# An antibody interface on a pentapeptide repeat protein

One target arginine lay against a phenylalanine, a tyrosine and a glutamate in the starting complex, each from a different heavy-chain loop of an antibody Fv. The target was a pentapeptide repeat-containing protein from Actinomycetes. All structures and binding changes described here were computed predictions, not experimental observations.

Target sequence: PDRSGADLAGADLRGADLRRADLRGTVLIGADLRRADLRGADLLGADTRGADLGGTDLRDALFLTRTQLDAARGDRVTHLPAWADRPAHWPA

Starting Fv: VH: EVQLQQSGGELAKPGASVKMSCKSSGYTFTRFFMHWAKQAAGAGLEWIGYINTDNGDAAYNAAFKGKATLAADKSSSTAYMAAAALTSEDSAVYYCAREDKGKLAYWGQGTTLTVSS VL: DVLMTQAPLTLPVSLGDQASISCRSSQAVVFPNGINHVEWYLQKPGQSPALLIYKASNRFSGVPDRFSGSGSGTDFTLKISRVEAEDLGVYYCFQTLHEPETFGGGTKLEIK

Residues are numbered sequentially along each chain rather than by an antibody scheme, and binder residues are labelled heavy or light. Each variant was compared with its parent, the best design up to that point.

## Heavy-chain residues around target R35

The takeaway for heavy F33V was that predicted binding deteriorated. This CDR-H1 phenylalanine rested against target R35, the arginine shared by the heavy loops. Valine kept that contact, but heavy D57 no longer packed against target V77. A small branched side chain probably replaced the ring poorly, since aromatic faces interact favorably with arginine's flat, charged end.

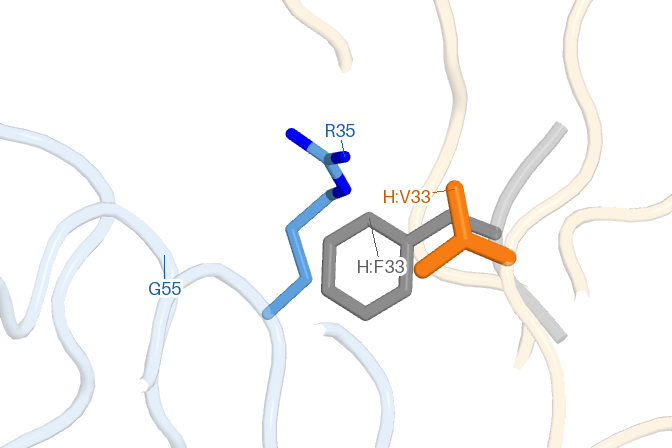
Heavy F33V near target R35 and G55, with the old side chain gray, the new one orange and target residues blue. The close-ups each come from a single predicted structure, whose polar contacts are dashed; a bond that most other predictions lack is treated as absent in the text.

With heavy G102A included, the binder was predicted to fall far below the parent. The CDR-H3 glycine only grazed target R14 and R35, and the alanine variant could not be placed reliably on the target. The position may have lacked room for a methyl group, or required a backbone conformation that favors glycine.

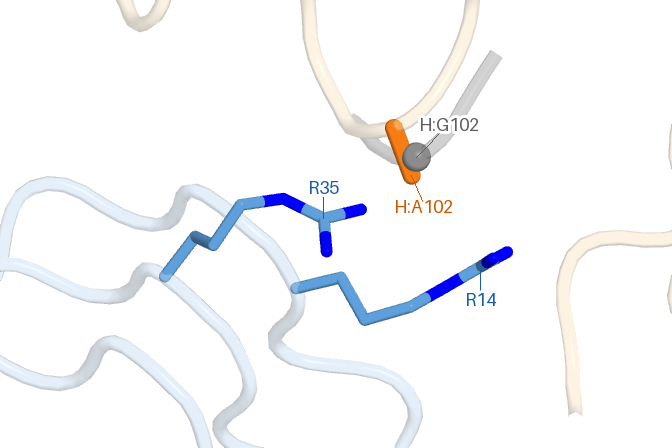
Heavy G102A with target R14 and R35.

Heavy E99D was likely a large setback. The CDR-H3 glutamate lay along target R35 and formed a salt bridge with it, whereas aspartate left the binding arrangement uncertain. Because aspartate keeps the charge but is one methylene shorter, reach appeared to matter. The starting design remained the parent.

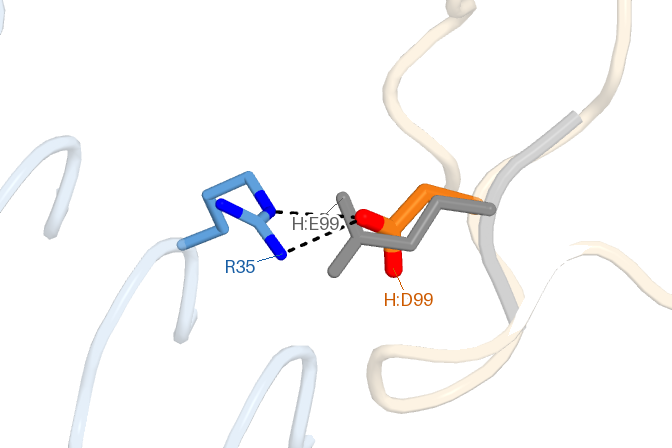
Heavy E99D with target R35.

## CDR-L1 and CDR-H1

For light H37Y, the conclusion was that modelled binding improved. Histidine had hydrogen-bonded to target R14; tyrosine packed against target D12, R14 and D32 and hydrogen-bonded to D32. The larger ring plausibly covered the arginine while carrying a hydroxyl within reach of the carboxylate. This mutation was carried forward.

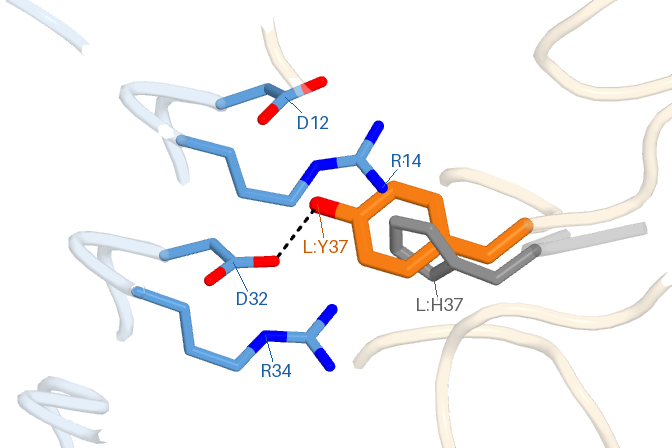
Light H37Y with target D12, R14, D32 and R34.

Carrying heavy F32Y, the binder was expected to track the parent closely. Neither ring made a persistent contact with the target from this CDR-H1 position, so the added hydroxyl had no evident partner. The mutation was not retained.

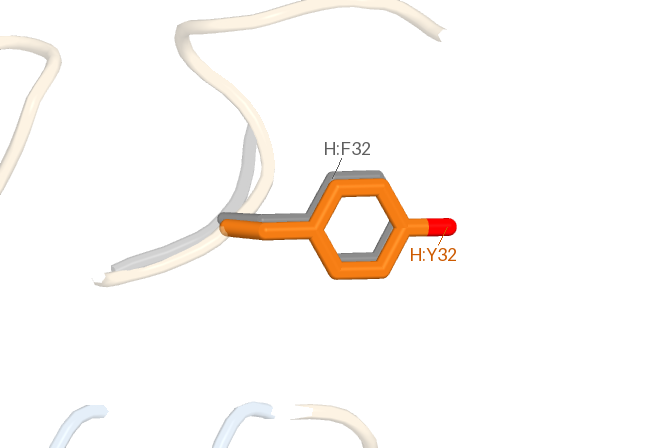
Heavy F32Y, with no target residue close enough to be drawn.

## Position 50 of CDR-H2

Heavy Y50R was likely a major step backward. Tyrosine had contacted target R35 and V77, while arginine kept only R35 and brought a like charge close to it. The Fv shifted, losing the packing of heavy R31 against target R19, the salt bridge from heavy D54 to target R59, and the hydrogen bond from heavy N55 to target H79. Local repulsion may thus have disturbed the wider interface.

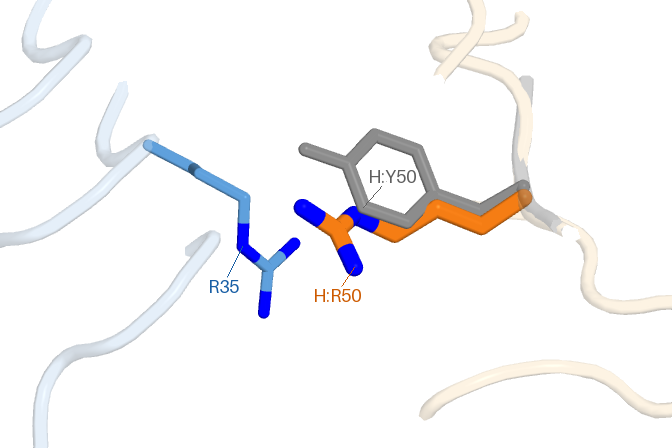
Heavy Y50R with target R35, the old binder superimposed on the new pose.

The result for heavy Y50S was weaker predicted binding. Serine held neither of the tyrosine's contacts with target R35 and V77, and light Y37 lost its packing against target D12. As serine adds no charge, the ring itself seemed to contribute. Tyrosine stayed in place.

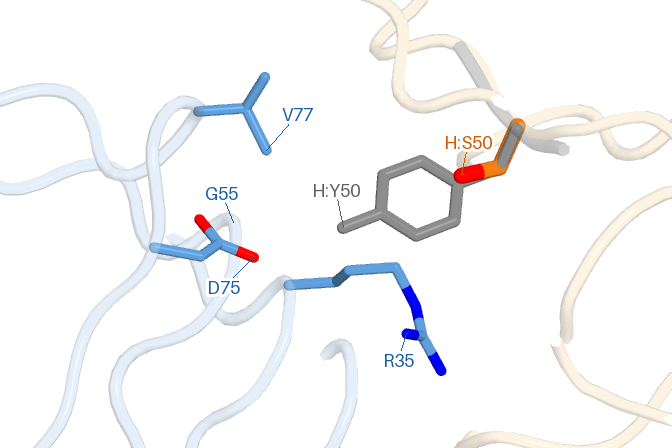
Heavy Y50S with target R35, G55, D75 and V77.

## The light-chain loops and CDR-H3

With light I35V in place, the binder was predicted to perform about as well as the parent. The CDR-L1 isoleucine brushed target G10 and D12, and the shorter valine made no lasting contact. Light Y37 again came away from target D12. These contacts apparently counted for little, and the parent was kept.

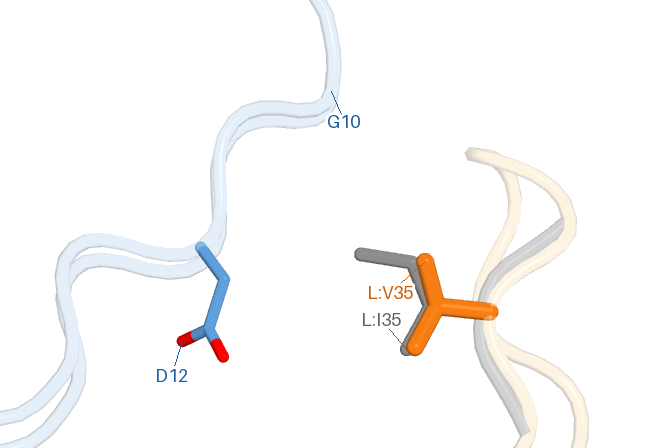
Light I35V with target G10 and D12.

Light L97F was likely a wash. The CDR-L3 leucine made a backbone hydrogen bond to target R34, which phenylalanine scarcely reached, and the packing of light Y37 against target D12 also lapsed. The larger side chain found no substantial new contact and was not adopted.

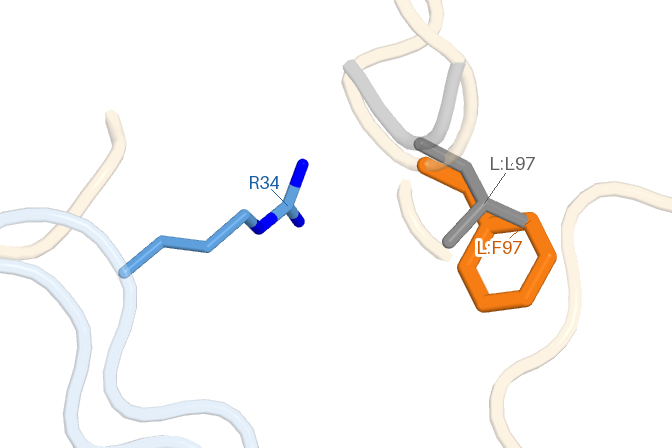
Light L97F with target R34.

For heavy G102L, the finding was that computed binding deteriorated sharply. Glycine's marginal contacts with target R14 and R35 gave way to a complex with no dependable geometry. Together with the alanine result, this suggested that the loop tolerated neither a small side chain nor a large one here.

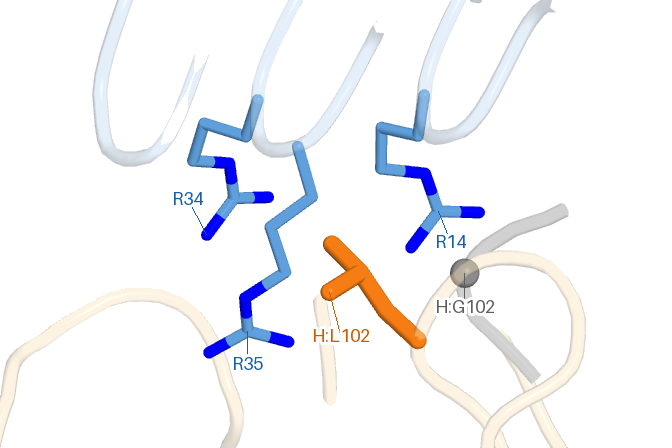
Heavy G102L with target R14, R34 and R35.

When light P32K was included, the binder was predicted to outbind the parent. Proline had no stable target contact, and lysine only skimmed target G50. Meanwhile, light F31 lost its packing against target G30, as did light Y37 against target D12. The contacts did not explain the gain, although altered CDR-L1 flexibility or charge might have contributed. This variant became the parent.

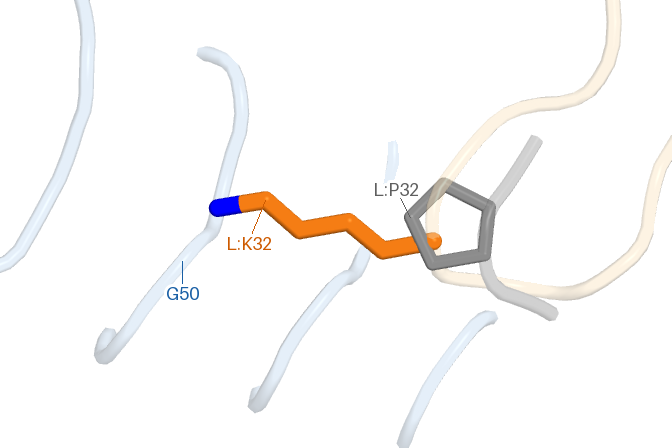
Light P32K with target G50.

## CDR-H2 and the first loop of each chain

Heavy D57L was likely an improvement. The CDR-H2 aspartate had packed against target V77 and hydrogen-bonded to target H79. Leucine packed against both, and light F31 regained its contact with target G30. A nonpolar side chain probably suited the valine and the histidine ring well enough to outweigh the lost hydrogen bond. The mutation joined light H37Y/P32K in the parent.

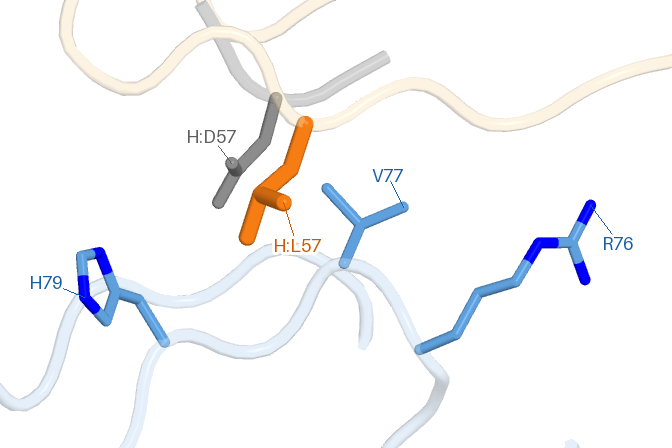
Heavy D57L with target R76, V77 and H79.

The takeaway for heavy F33L was a steep fall in predicted binding. Leucine retained contact with target R35 and added G15, but nearby interactions were rearranged. Heavy D54 gained a salt bridge to target R19 while approaching the like-charged target D37, and heavy N55 gained a hydrogen bond to target D57. Heavy R31 lost its packing against target R19 and its salt bridge to target D37, though it also escaped the like charge of target R39. As with valine, aliphatic contact seemed a poor substitute for a ring against R35.

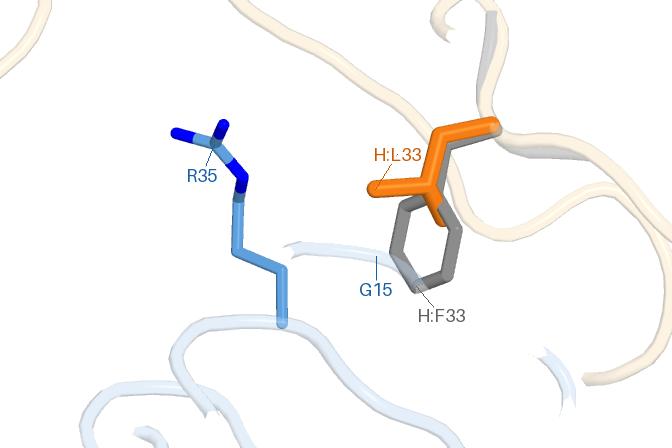
Heavy F33L with target G15 and R35, the old binder superimposed on the new pose.

As long as it carried light N33D, the binder was expected to underperform the parent. The CDR-L1 asparagine sat against target G10 and hydrogen-bonded to its backbone, whereas aspartate made only glancing contact with target G10 and A11. Unlike an amide, a carboxylate cannot donate a hydrogen bond, which may account for the loss.

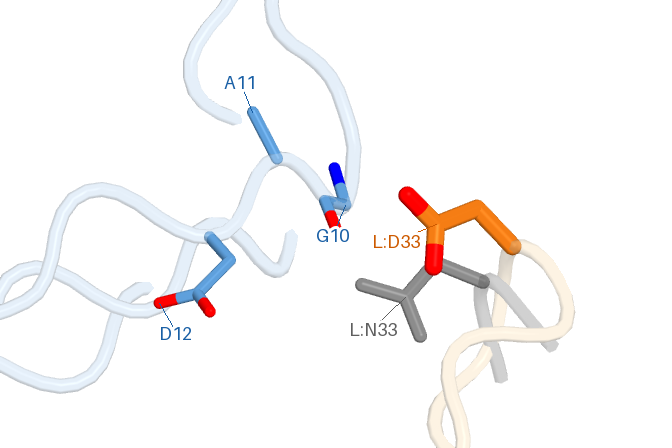
Light N33D with target G10, A11 and D12.

Heavy Y50L was likely a setback. Leucine still lay against target R35 but gave up the tyrosine's contact with target V77. Light F31 also lost its packing against target G30, and light L97 its backbone hydrogen bond to target R34. Considered alongside arginine and serine, leucine suggested that this position benefited from tyrosine's reach and aromatic face, beyond hydrophobicity alone.

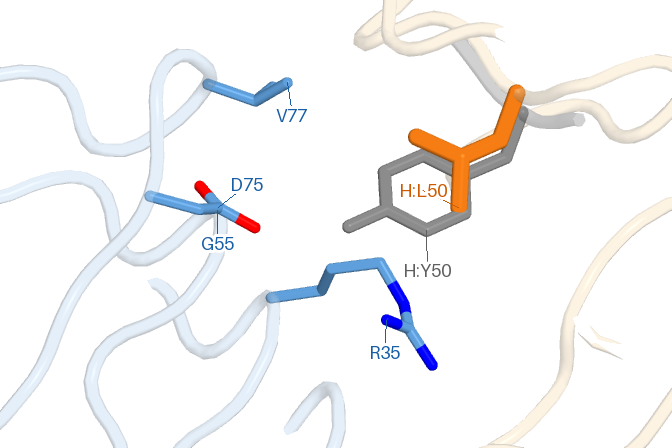
Heavy Y50L with target R35, G55, D75 and V77.

## The whole interface

The best design combined light H37Y/P32K with heavy D57L. It was predicted to bind far better than the starting Fv, and its interface was modelled with confidence.

Final Fv: VH: EVQLQQSGGELAKPGASVKMSCKSSGYTFTRFFMHWAKQAAGAGLEWIGYINTDNGLAAYNAAFKGKATLAADKSSSTAYMAAAALTSEDSAVYYCAREDKGKLAYWGQGTTLTVSS VL: DVLMTQAPLTLPVSLGDQASISCRSSQAVVFKNGINYVEWYLQKPGQSPALLIYKASNRFSGVPDRFSGSGSGTDFTLKISRVEAEDLGVYYCFQTLHEPETFGGGTKLEIK

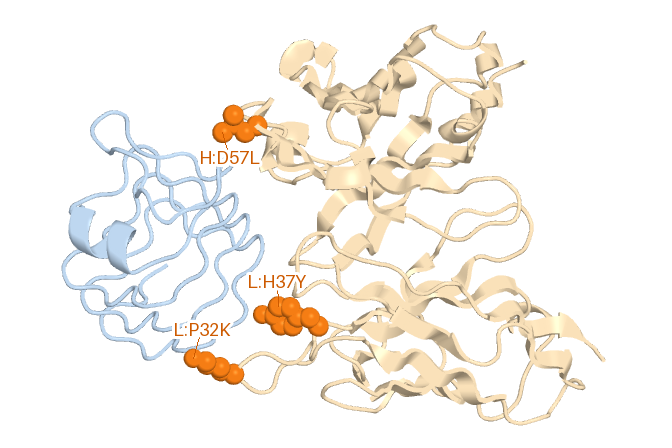
The final complex, with the target pale blue, the binder pale orange and the side chains that differ from the start shown as orange spheres.

Against this target, the predictions favored surrounding R35 with aromatic rings at heavy 33 and 50 and a glutamate at heavy 99, while keeping glycine at heavy 102. Light E101 formed a further salt bridge to that arginine in the final model. Elsewhere they favored a nonpolar leucine at heavy 57 against target V77 and H79, a tyrosine at light 37 spanning target R14 and D32, and an asparagine at light 33 for the backbone of target G10. Lysine was preferred to proline at light 32, for unclear reasons. Salt bridges from heavy R31, heavy D54 and light K55 also lined the interface, but these residues were never varied.

Mutations at heavy 32, light 35 and light 97 made little predicted difference. The changes to avoid, according to the predictions, were removing either ring beside target R35, placing a positive charge next to it, shortening heavy E99, adding a side chain at heavy 102 and turning the amide of light N33 into an acid.